User: The target is a PaaI family thioesterase from the Terrabacteria group.

Target sequence: MISRGHYSPVFVTIGSTIHGGAIASLIDTAATVAAWSDNTVPENMRGTTVGLTVTYLAPAEGEDLRATARVLRRGRSLVYLDVEVQSVSGTSVARGLVTYKLG

Starting minibinder: EEELLKIDKDDYILKILDLGIDEDGNLVYEINLILKNSKEKILFAKKLFHGIPFFKNKLKMRIAVPPKDKKKIKKIAKIIIKILLQ

Advisor: All structures and effects on binding discussed here are computed, not measured.

User: What does K71Y do to the binder?

Advisor: Predicted affinity is much lower. K71 lies in a binder loop and has no consistent contact with the target, yet with tyrosine there the complex cannot be placed reliably. The contacts don't explain the loss, and the starting design remains the reference.

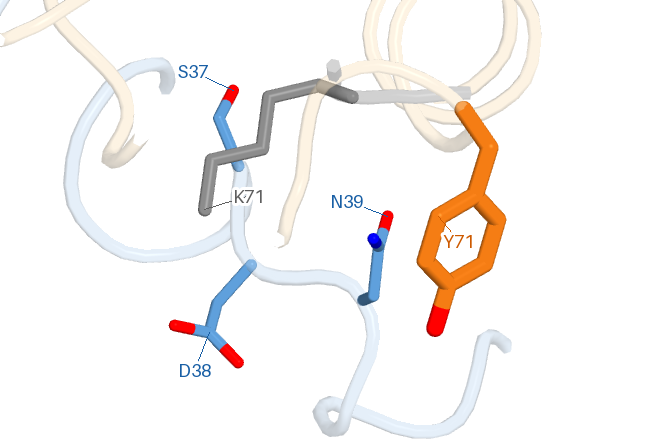
K71Y is overlaid on the reference pose near target S37, D38 and N39, with the old side chain gray, the new one orange and target residues blue. Here and below, any dashes link polar atoms that lie close in one sampled model; a bond that most other predictions lack is treated as absent in the text.

User: And K60S, in the binder's fourth strand?

Advisor: It is predicted to destabilize the complex severely. Binder K60 rests against target R66 and forms a backbone hydrogen bond with target A67, whereas serine only grazes target L65 and A67. Further along, binder A64 and P66 lose their hold on target V71. Lysine's long carbon chain probably helps seat the strand, and serine is too short to do so.

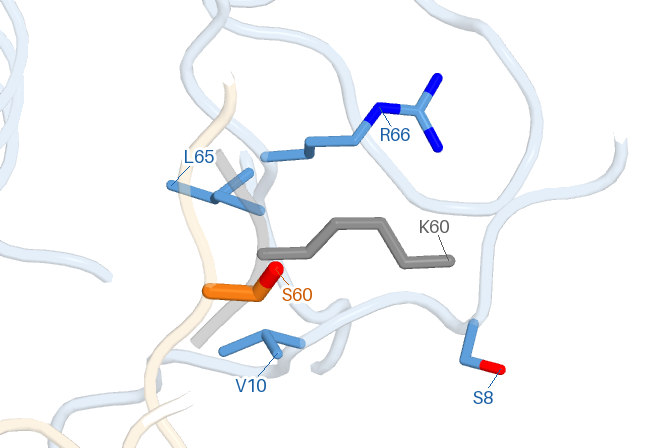
K60S is shown with target S8, V10, L65 and R66.

User: How does I80W fare?

Advisor: The modelled interaction gets far weaker. I80, in the binder's second helix, leans on V33 in a target helix. With tryptophan, no dependable binding arrangement emerges, perhaps because its large rings cannot fit where isoleucine does.

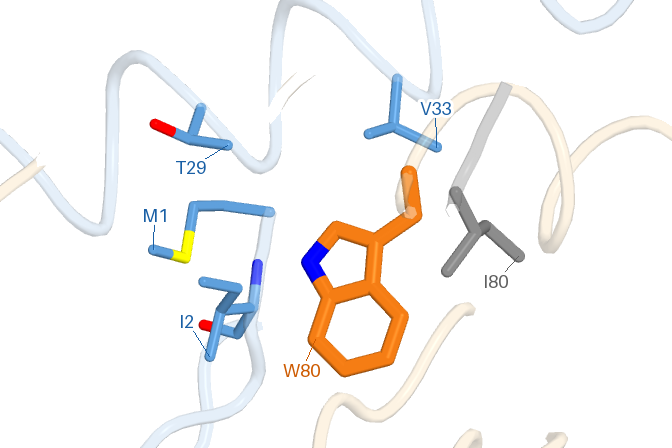
I80W is shown with target M1, I2, T29 and V33.

User: What about tryptophan in the fourth strand, I63W?

Advisor: That variant is far inferior by the score. Binder I63 makes hydrophobic contact with target V33 and A34, and the substitution leaves the binder's position uncertain. A likely reason is that the space against this helix is closely matched to isoleucine's shape.

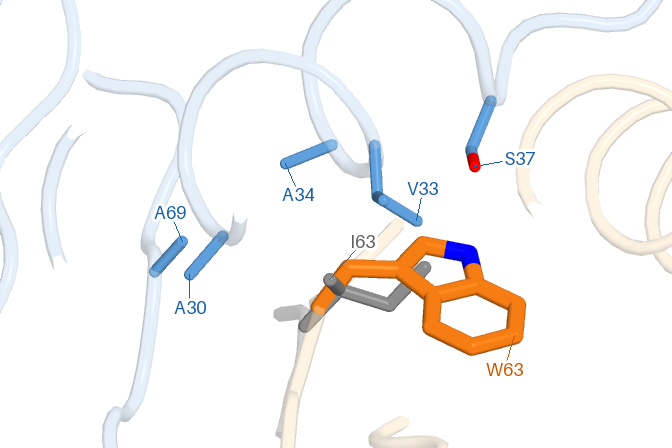
I63W is overlaid on the reference pose beside target A30, V33, A34, S37 and A69.

User: What happens with R62K?

Advisor: Predicted affinity falls sharply. Binder R62 lies against target R66 and T68, despite sharing a positive charge with R66, while its backbone hydrogen-bonds to target A67 and A69. Lysine keeps the charge but gives no reliable pose. Arginine's broad, flat guanidinium group may cover this surface in a way lysine cannot.

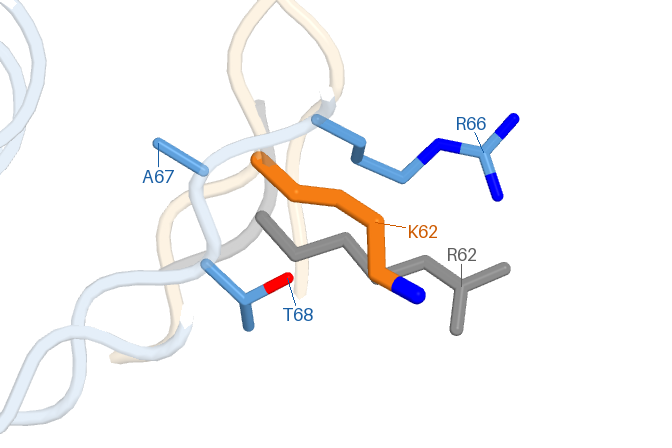
R62K is shown with target R66, A67 and T68.

User: What is the result of N26D?

Advisor: The complex is predicted to be much less stable. N26, in the binder's third strand, only brushes target R70. Aspartate might seem a natural partner for that arginine, but the variant has no well-defined placement, and so faint an original contact doesn't tell us why.

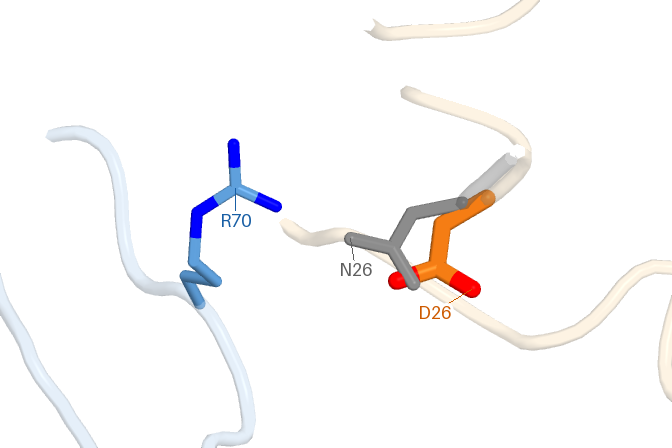
N26D is overlaid on the reference pose near target R70.

User: How does the pair I31F/L59A compare?

Advisor: It scores far below the reference. Binder I31, in the third strand, makes glancing contact with target V33, and binder L59, in the fourth, sits against target L26. The variant cannot be positioned with confidence. Added bulk at 31 or lost hydrophobic surface at 59 could be responsible, but the two cannot be separated here.

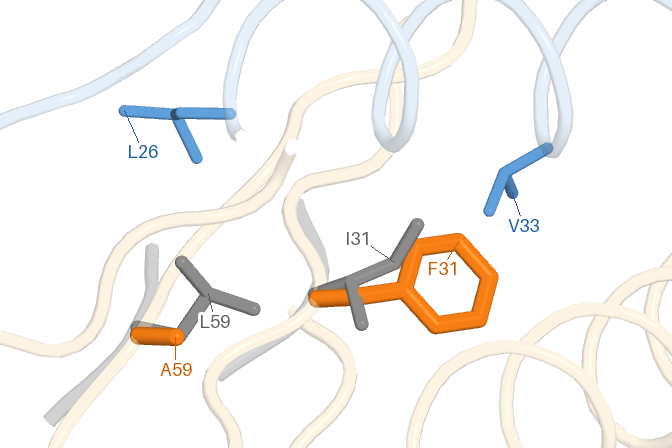
I31F/L59A is overlaid on the reference pose with target L26 and V33.

User: And K60L/D69E?

Advisor: Predicted affinity is higher, and this variant becomes the reference. Binder L60 keeps lysine's contact with target R66 and the backbone bond to target A67. In a binder loop, E69 lightly touches target N39, where D69 had no lasting contact. Elsewhere, binder E30 gains a salt bridge with target R66, and binder K70 a backbone hydrogen bond to target N39. Removing a positive charge beside R66 could help, though this pair alone cannot show which substitution matters.

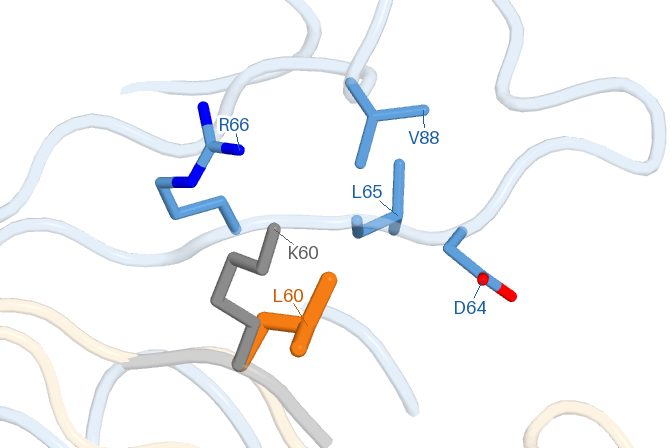
The K60L substitution is shown with target D64, L65, R66 and V88.

User: What does A64V do on that background?

Advisor: The modelled interaction gets stronger, so V64 is carried forward. Like alanine, it forms backbone hydrogen bonds with target A69 and V71 and lies against target R70. Binder F55 also picks up a contact with target I23. Since the local partners are unchanged, the gain may come from valine's preference for strands, which would steady the pairing between binder and target backbones.

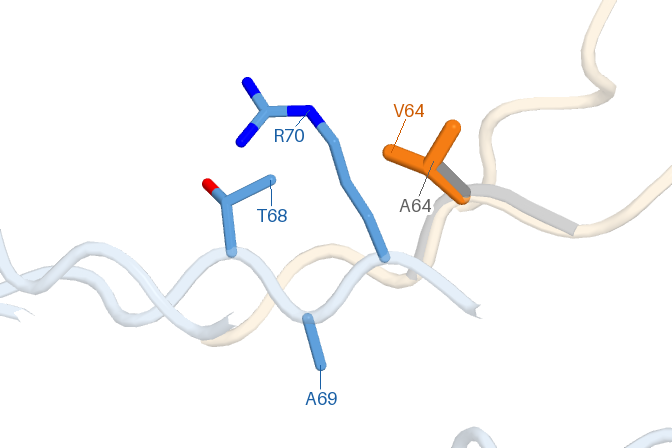
A64V is shown with target T68, A69 and R70.

User: What if lysine goes back in, with L60K?

Advisor: The reversal is predicted to destabilize the complex, so leucine stays. Binder K60 keeps the contacts with target R66 and A67 but lacks leucine's contact with target L65. The salt bridge from binder E30 to target R66 disappears, and binder F55 moves from target A22 and I23 toward E63 and D64. This isolates a contribution from L60, which plausibly offers the packing surface that serine lacks without lysine's charge.

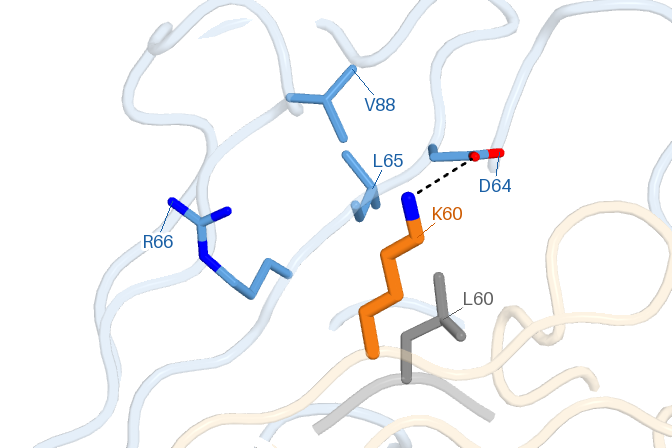
L60K is shown with target D64, L65, R66 and V88.

User: How is I63L received?

Advisor: Predicted affinity is lower. Leucine still reaches target V33 and A34, but the binder shifts. Its K72 gains a backbone hydrogen bond to target N39, while its F55, L60 and I83 lose contact with target I23, L65 and V33, respectively. Together with the tryptophan result, this suggests that position 63 needs isoleucine's particular branching as well as its hydrophobicity.

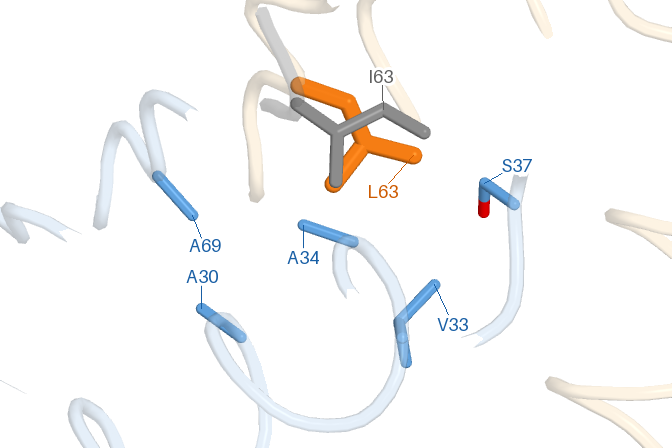
I63L is shown with target A30, V33, A34, S37 and A69.

User: What about F55Y?

Advisor: It is inferior to the reference by the score. From a binder loop, F55 contacts a largely hydrophobic patch made of target H19, A22, I23, L26 and L65. Tyrosine instead lies against target E63 and D64 and hydrogen-bonds to the backbone of target G62. Its hydroxyl seems to favor these polar surroundings, and the new bond apparently fails to repay the lost packing.

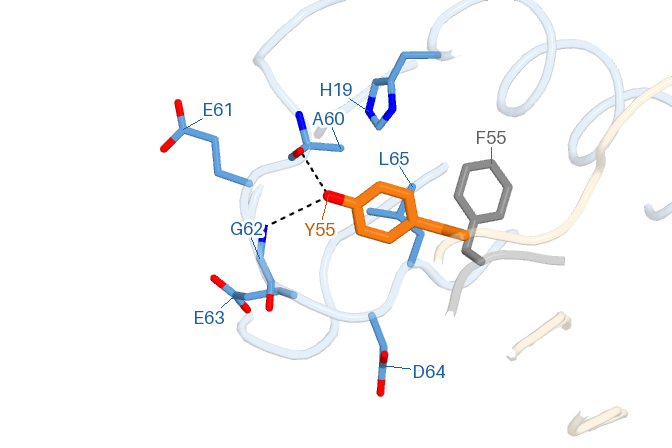
F55Y is shown with target H19 and the stretch from A60 to L65.

User: And K72S?

Advisor: The modelled interaction is essentially unchanged. K72, in a binder loop, only skims target N39, and serine makes no persistent contact. There appears to be little to lose here, and the reference keeps its lysine.

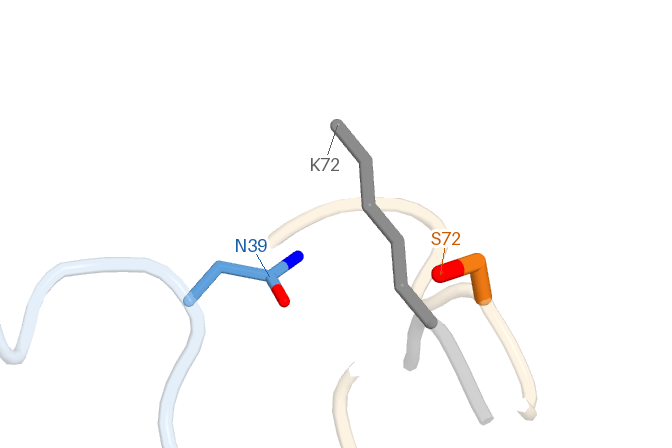
K72S is shown with target N39.

User: What does E30P do?

Advisor: The modelled interaction weakens. E30, in the binder's third strand, forms the salt bridge with target R66, and proline has no steady partner. Binder F55 also loses target I23 and L26, and binder K58 loses target D64. Both the missing charge and proline's tendency to disrupt strands could contribute.

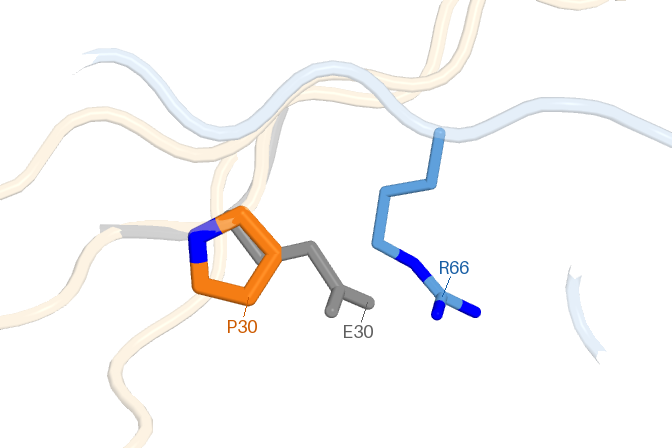
E30P is shown with target R66.

User: How does F55I turn out?

Advisor: It is predicted to stabilize the complex and becomes the new reference. Isoleucine keeps phenylalanine's contacts with target A22 and L26, gives up H19, I23 and L65, and reaches I18. Binder P53 now meets target T29, and binder N32 hydrogen-bonds to target R66. A compact nonpolar side chain may let the loop settle against the helix better than either aromatic ring.

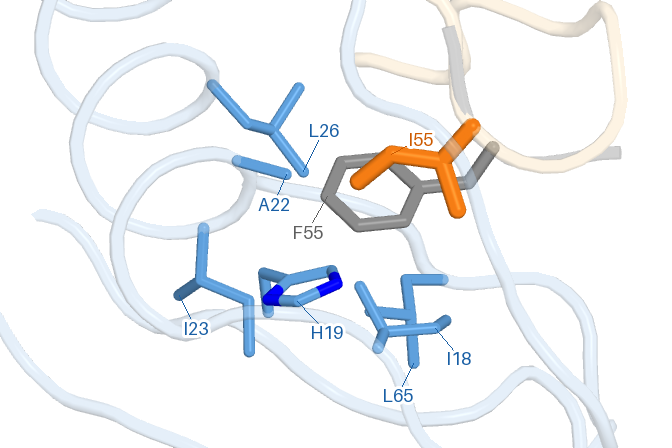
F55I is shown with target I18, H19, A22, I23, L26 and L65.

User: What is the effect of R62Q?

Advisor: Predicted affinity drops a long way. Glutamine retains arginine's packing and backbone bonds, removes the like-charge pairing with target R66 and adds a hydrogen bond to target T68. Binder K75 also gains bonds to the backbone of target D38 and V41, and binder L84 meets target T29. However, the binder loses its N32 bond to target R66, its P53 contact with T29 and its I55 contact with L26. Local contacts don't explain so large a drop, but since lysine also fares badly, arginine's shape may be what counts.

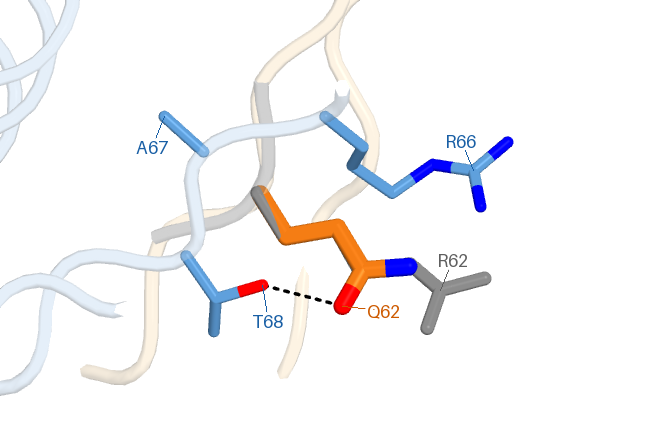
R62Q is shown with target R66, A67 and T68.

User: And N32E/V64P?

Advisor: The pair is far inferior by the score, and no trustworthy pose is found. In the reference, binder N32 hydrogen-bonds to target R66, while binder V64 lies against target R70 and pairs with the backbone of A69 and V71. Proline lacks a backbone amide hydrogen and could break that pairing, although an effect of N32E cannot be excluded.

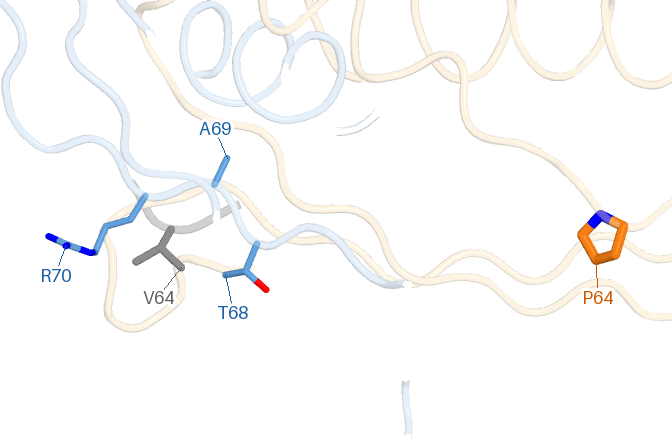
The V64P substitution is overlaid on the reference pose with target T68, A69 and R70.

User: Which design is best overall?

Advisor: It is the one carrying F55I/K60L/A64V/D69E. Its predicted affinity is much higher than that of the starting design, and its interface is modelled with confidence.

Final sequence: EEELLKIDKDDYILKILDLGIDEDGNLVYEINLILKNSKEKILFAKKLFHGIPFIKNKLLMRIVVPPKEKKKIKKIAKIIIKILLQ

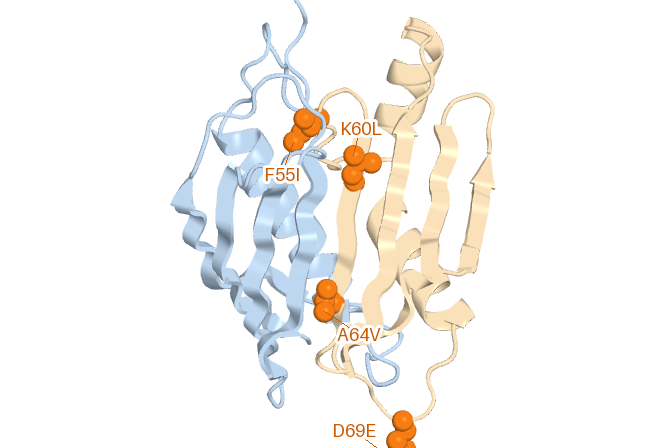
The whole final complex is shown with the target pale blue, the binder pale orange and the side chains that differ from the start as orange spheres.

User: What does this target want from a binder?

Advisor: The predictions favor a binder strand that pairs with the target backbone at A67, A69 and V71. Along it, they prefer leucine at binder position 60 against target L65 and R66, arginine at 62 over target R66 and T68, and valine at 64 beside target R70. From the neighboring strand, binder E30 and N32 give target R66 a salt bridge and a hydrogen bond.

They also favor closely fitted aliphatic side chains against the target's helical surface: isoleucine at binder 55 for target I18, A22 and L26, at 63 for V33 and A34, and at 80 for V33. Binder M61, I79 and I83 extend this hydrophobic face, though no variant tests them. Binder position 72 appears to matter little, and any benefit of E69 is unresolved.

The predictions argue against tryptophan at binder 63 or 80, tyrosine at 55, serine or lysine at 60, and proline in the contacting strands. Even conservative substitutions such as I63L and R62K are disfavored, and K71Y and N26D show that a position with little contact is not necessarily free to change.